Scientist: The target is a lipocalin-like protein from Arcicella, or possibly one domain of it: MKAIAIFFSILLVACTSKEDSLLLSESSLNVSIVGKWAPTYFTQTKNADGTFGEWHRINTFVALPVYEFTSDGQFLTDGKPAANCCFAGNKYSVAVNKISFTETKNCPEALCMACPSSWTISEIKGDTLILEECMARNKFVKTK

The starting nanobody, numbered sequentially along its chain, is: EVQLVESGGGLVQAGGSLRLSCVASGIILELLSVAWYRQPPGNERDWVATIRGDKIKYADSVKGRFTVSRDNAKNTLYLQMNSLEPEDTATYYCWDNFLHIWGQGTLVTVSS

Predicted starting complex, target first:
């Protein structure tokens, strides 16, 4: 588990002692998103009332990418820098349960949907990651 | 099941016309930003056109020759391609900005 934030906040205390392990925020559950995440091909779409519907299988004829969040802050899709029109960016950062991107691709001709610039970590538990990407939740499973 | 399925590709002589279709299931194209892309052999995918609502944008290379339209009752996006050139030879894909998924693609070959 990462305790880096705790390590910094208790650095003043720990100069002579061992630390209480603090449970960080919920994310907390303190499972890092660092690693590779394969798509499960299941999605939930948002209803008009803001709730999410049932899980549905995605049947796409071009494989969905494997997401990778590196420990040094890069975001990759299928091993390559991820930024694309209306999609993510090459660098990421996490605050609470939000993933924010920088080094985005500027595509003035794209008629991108009006989506939040960040993604929400809806669940990270064991080997399962659920990300809210605009109006859908997508489920992923960690790979080695 | 959520998917996009392209069809209508084939072999056509330069100067000819072809209409591609993209049928969507599980999402409503009228509500989304949807695009056509193409991938020439051995090259990367290039953007062709996007439709969102009643707004349409085209790449400069296809303006005036290609027309995007949408049949909401059939949940189908069309790409009408006129005055085809050998440089238009590619696999054509539809893509949705909502789930970021791709169809299988349909091959268009323009012979001289």

Colleague: All the structures and changes in binding here are computed, not measured.

Scientist: In what direction, if any, does S33→M in the binder's CDR1 move predicted binding?

Colleague: Sharply downward. S33 hydrogen-bonds to the backbone of target L111, while the methionine variant has no reliable pose. The longer side chain may not fit, and it lacks serine's hydroxyl. The starting design remains the template, our best so far.

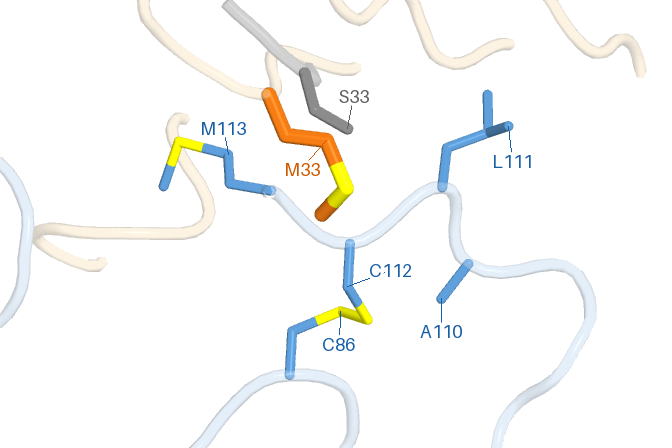
S33→M near target A110, L111 and M113, with the old side chain gray, the new one orange and target residues blue. In every panel, a dashed line is a polar contact in that particular model; a bond that most other predictions lack is treated as absent in the text.

Scientist: Assume N97→R is introduced in CDR3. Is binding predicted to drop?

Colleague: No, it's predicted to rise. Asparagine rests against target C86 and M113, and arginine keeps only C86, so these contacts don't explain the gain. R97 enters the template.

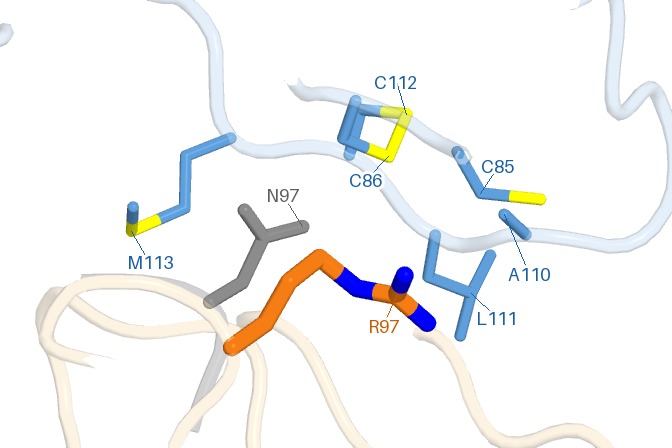
N97→R near target C85, C86, A110 and M113.

Scientist: Tag the variant with both F98→Y and H100→Q in CDR3: better, worse or tie?

Colleague: Better, by prediction. Tyrosine keeps phenylalanine's contacts with target M113, C134 and M135, trades A136 for C86, and hydrogen-bonds to the M113 backbone. Glutamine keeps histidine's contact with target F87, adds P65 and hydrogen-bonds to Y67.

The binder's CDR1 also adjusts: I27 meets target T45, L31 meets A48, and L32 moves from M113 to M135. Both swaps add a hydrogen bond while retaining packing, but this step can't divide the credit. Both are carried forward.

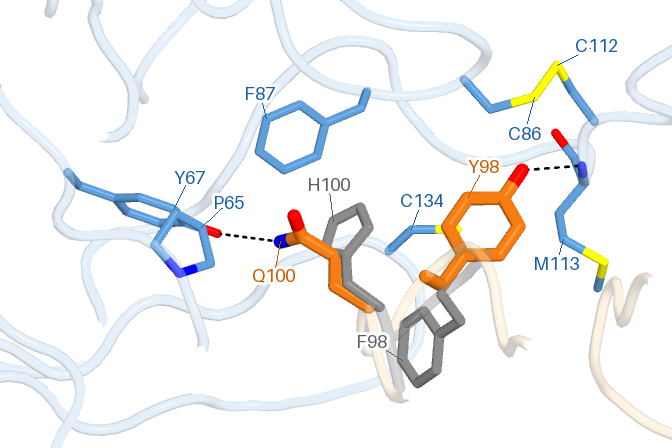
F98→Y and H100→Q near target P65, Y67, F87 and M113.

Scientist: Does K57→R in the binder's CDR2 improve predicted affinity?

Colleague: No, it holds about steady. Both long, positive side chains lie against target E109 and L111, so they seem interchangeable here. The template keeps lysine.

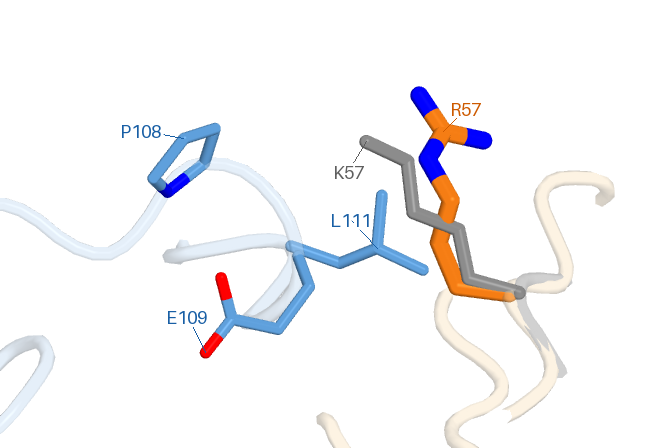
Binder K57→R near target P108, E109 and L111.

Scientist: Which way do S33→G in CDR1 and I101→V in CDR3 together move predicted binding?

Colleague: Far downward, with no dependable pose. In the current template, S33 hydrogen-bonds to the backbone of target A110, and I101 sits against target I58 and T60. Glycine removes the hydroxyl and valine shortens the hydrophobic side chain. Either or both could be responsible, and neither is kept.

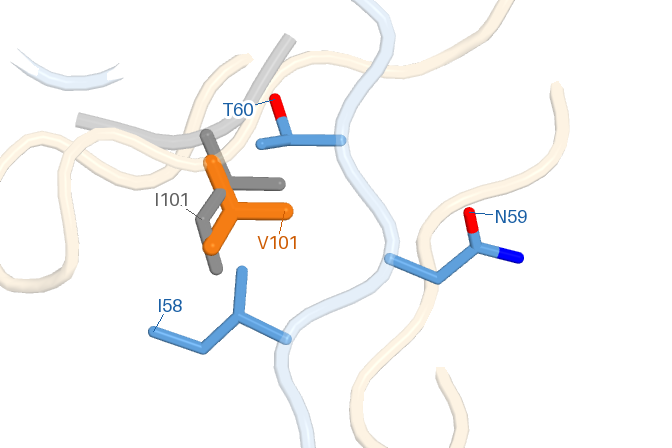
I101→V near target I58, N59 and T60.

Scientist: Suppose we take I56→T in CDR2. Is binding expected to fall?

Colleague: No, it's expected to stay about level. Either residue only grazes target L111, so making this position more polar probably matters little. The template is unchanged.

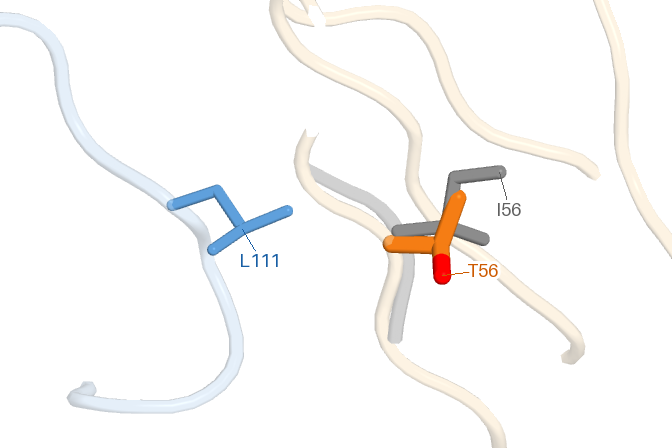
I56→T near target L111.

Scientist: Is R97→K predicted to be better, worse or a tie?

Colleague: Worse. As modelled in the current template, R97 hydrogen-bonds to the backbone of target C85 and touches C86 and A110. Lysine keeps the bond and C86 but misses A110. Binder S33 also loses its bond to A110, and I101 its contact with target T60. Positive charge alone seems insufficient, and arginine's longer reach and broad tip may matter. R97 stays.

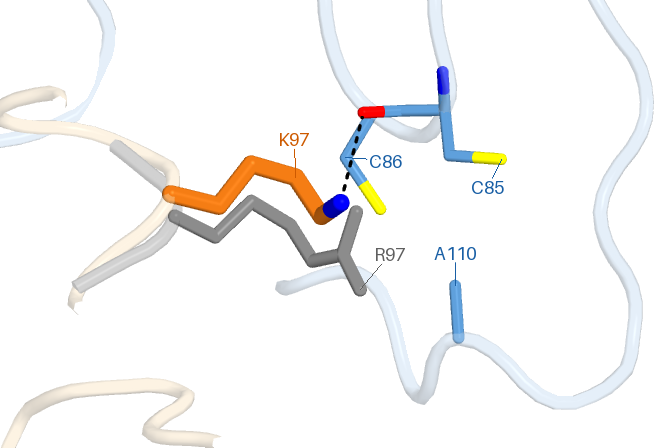
R97→K near target C85, C86 and A110.

Scientist: Does R97→L raise predicted affinity?

Colleague: No, it drops. Leucine still touches target C86, but its hydrocarbon side chain can't hydrogen-bond, and the C85 bond and A110 contact disappear. Binder Q100 also parts from target P65. Asparagine, lysine and leucine all touch C86 yet trail arginine, so that contact alone appears inadequate. We keep R97.

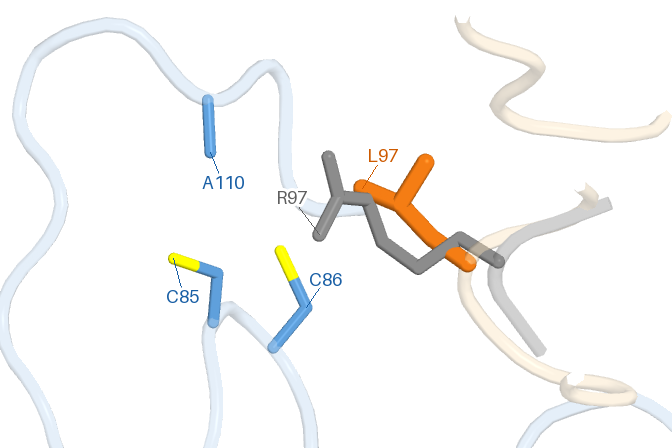
R97→L near target C85, C86 and A110.

Scientist: Where does I101→G alone send predicted binding?

Colleague: Steeply down. Isoleucine packs against target I58 and T60, whereas glycine only brushes T60 and L64. Losing the side chain probably leaves a gap and loosens CDR3. That fits the earlier valine result, without proving valine was the cause there. I101 stays.

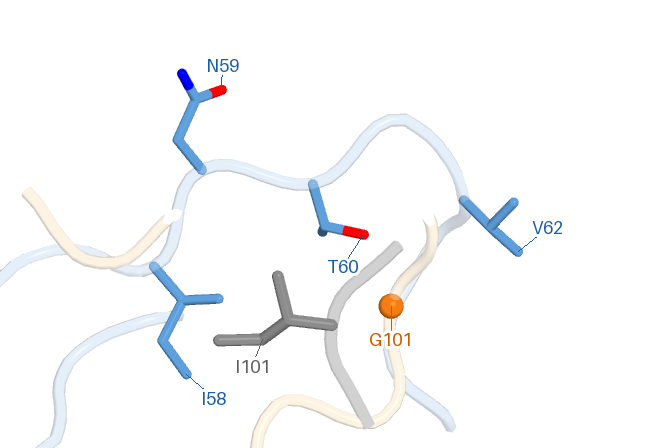
I101→G near target I58, T60 and V62.

Scientist: With L99→F in CDR3, is binding predicted to weaken?

Colleague: Yes, it is. Leucine touches target T45, and phenylalanine adds T43, M135 and A136, but binder I27 loses its own contact with T45. The larger ring may crowd its neighbors, so touching more of the target need not mean fitting better. The template keeps leucine.

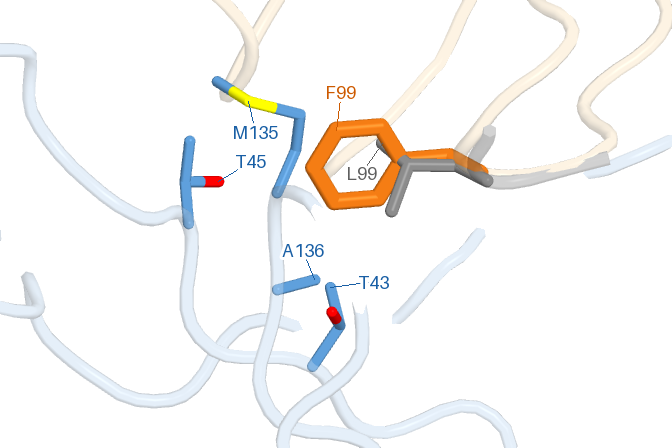
L99→F near target T43, T45, M135 and A136.

Scientist: How would you tag Q100→L: better, worse or tie?

Colleague: Worse, in the prediction. Leucine preserves the packing against target P65 and F87 but cannot hydrogen-bond to Y67. Binder R52 also loses a bond to the target's L111 backbone, and I101 loses T60. This suggests that glutamine's amide contributes something packing alone can't supply. Q100 remains.

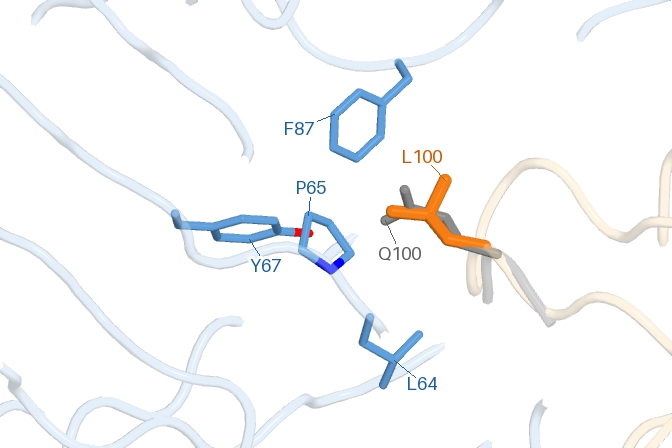
Q100→L near target P65, Y67 and F87.

Scientist: Do S33→N and L99→P together improve predicted affinity?

Colleague: No, it's about the same. Asparagine hydrogen-bonds to the backbone of target L111 in place of serine's A110, and touches M113. Proline keeps leucine's contact with target T45 and adds T43 and A136.

Elsewhere, binder R97 and Y98 reach target F87, and Y98 bonds to the C86 backbone. However, binder V2 loses target I58, and R52 loses both its bond and its packing with L111. Gains and losses may cancel, and neither swap is tested alone. The template takes neither.

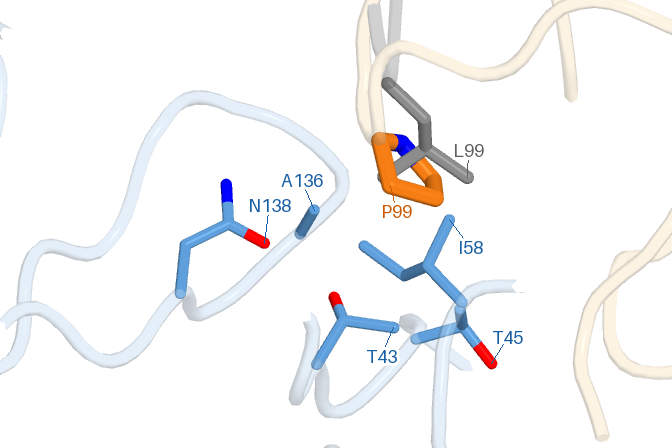
L99→P near target T43, T45 and A136.

Scientist: In which direction does L32→T in CDR1 shift predicted binding?

Colleague: Upward. Leucine lies against target M135, while the smaller, more polar threonine only skims M113 and M135. The contacts offer no clear explanation, though less bulk may let neighboring residues settle. T32 joins the template.

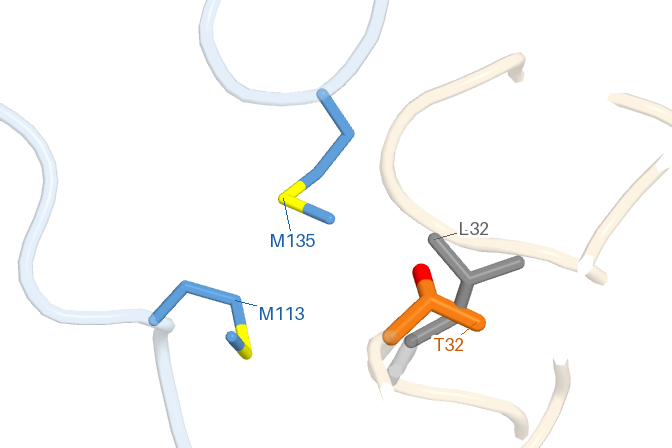
L32→T near target M113 and M135.

Scientist: Assume the binder gets K57→M. Is binding predicted to drop?

Colleague: No, it's predicted to stay roughly level. Lysine in this template touches target L111, and methionine touches both L111 and E109. Since lysine, arginine and uncharged methionine fare alike, the charge looks dispensable despite the nearby glutamate. K57 stays.

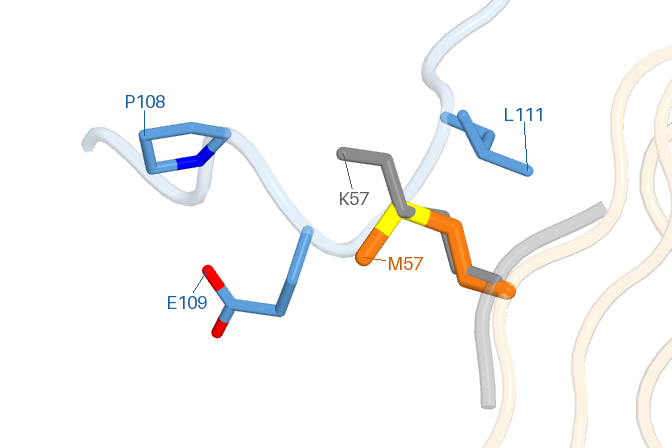
Binder K57→M near target P108, E109 and L111.

Scientist: Is L31→Y in CDR1, combined with L99→F, predicted to be better, worse or a tie?

Colleague: Worse. Tyrosine touches target A48 just as leucine does, and phenylalanine keeps T45 while adding M135 and A136. Binder I101 gains contact with target I58, but R97 loses A110. L99→F alone lowers predicted binding on the earlier template, so it may be responsible, while tyrosine's own effect is unresolved. Neither swap is kept.

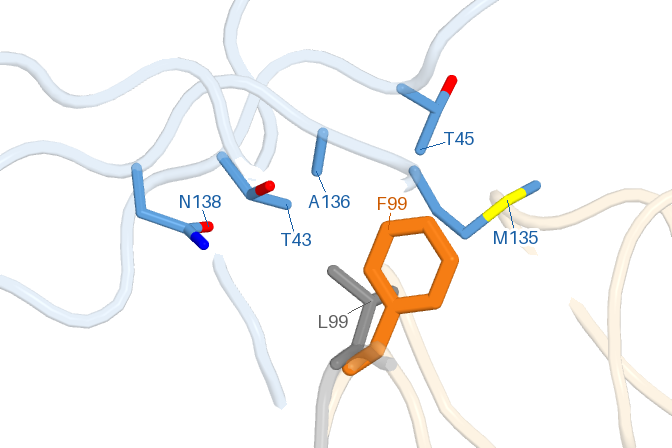
L99→F near target T45, M135 and A136.

Scientist: Does R52→E in CDR2 improve predicted affinity?

Colleague: No, it falls. Arginine lies against target L111 and M113 and hydrogen-bonds to the C112 backbone. Glutamate touches all three and bonds to the M113 backbone instead. Binder I28 also gains target N47, and binder K57 bonds to the P108 backbone. These contacts don't account for the loss, although a negative charge may be unwelcome on a loop carrying target E109. R52 stays.

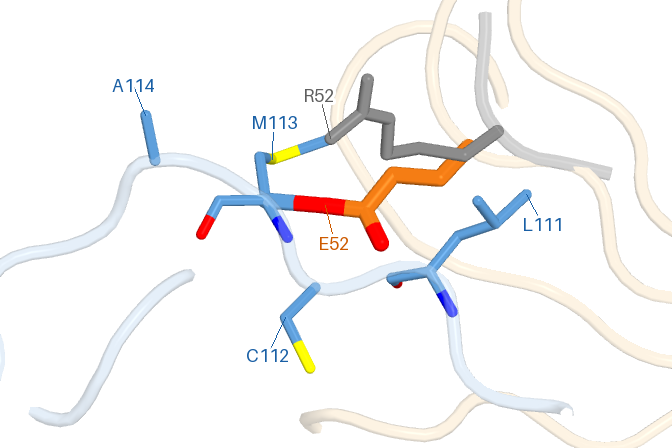
R52→E near target L111, C112 and M113.

Scientist: Which design comes out best overall?

Colleague: The template carrying L32→T, N97→R, F98→Y and H100→Q. It has a confidently modelled interface and is predicted to bind far better than the starting nanobody: EVQLVESGGGLVQAGGSLRLSCVASGIILELTSVAWYRQPPGNERDWVATIRGDKIKYADSVKGRFTVSRDNAKNTLYLQMNSLEPEDTATYYCWDRYLQIWGQGTLVTVSS

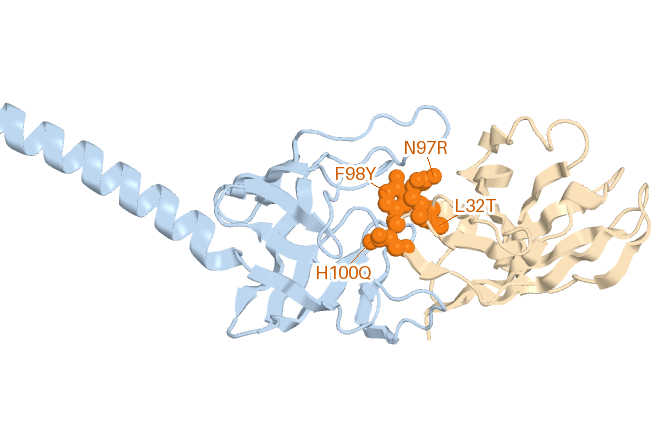
The whole final complex, with the target pale blue, the binder pale orange and side chains that differ from the start as orange spheres.

Scientist: So what does this target want from a binder?

Colleague: The predictions favor a CDR3 that combines packing with hydrogen bonds. That means arginine at 97 against target C85, C86 and A110, and glutamine at 100 reaching target Y67. Tyrosine at 98 lies among target M113, C134 and M135, though its benefit is seen only together with Q100. Position 101 seems to need hydrophobic bulk near target T60, and 99 suits leucine over phenylalanine.

In CDR1, they favor threonine over leucine at 32 and a small polar side chain at 33. In CDR2, they favor arginine at 52 beside target L111 through M113, while 56 and 57 tolerate the swaps tried.

The framework contributes too, although no swap tests it. Binder V2 makes backbone hydrogen bonds with target R57 and N59, and W102 does so with T60 and F61.

The predictions argue against methionine at 33, glycine at 101, glutamate at 52, phenylalanine at 99, lysine or leucine at 97, and leucine at 100.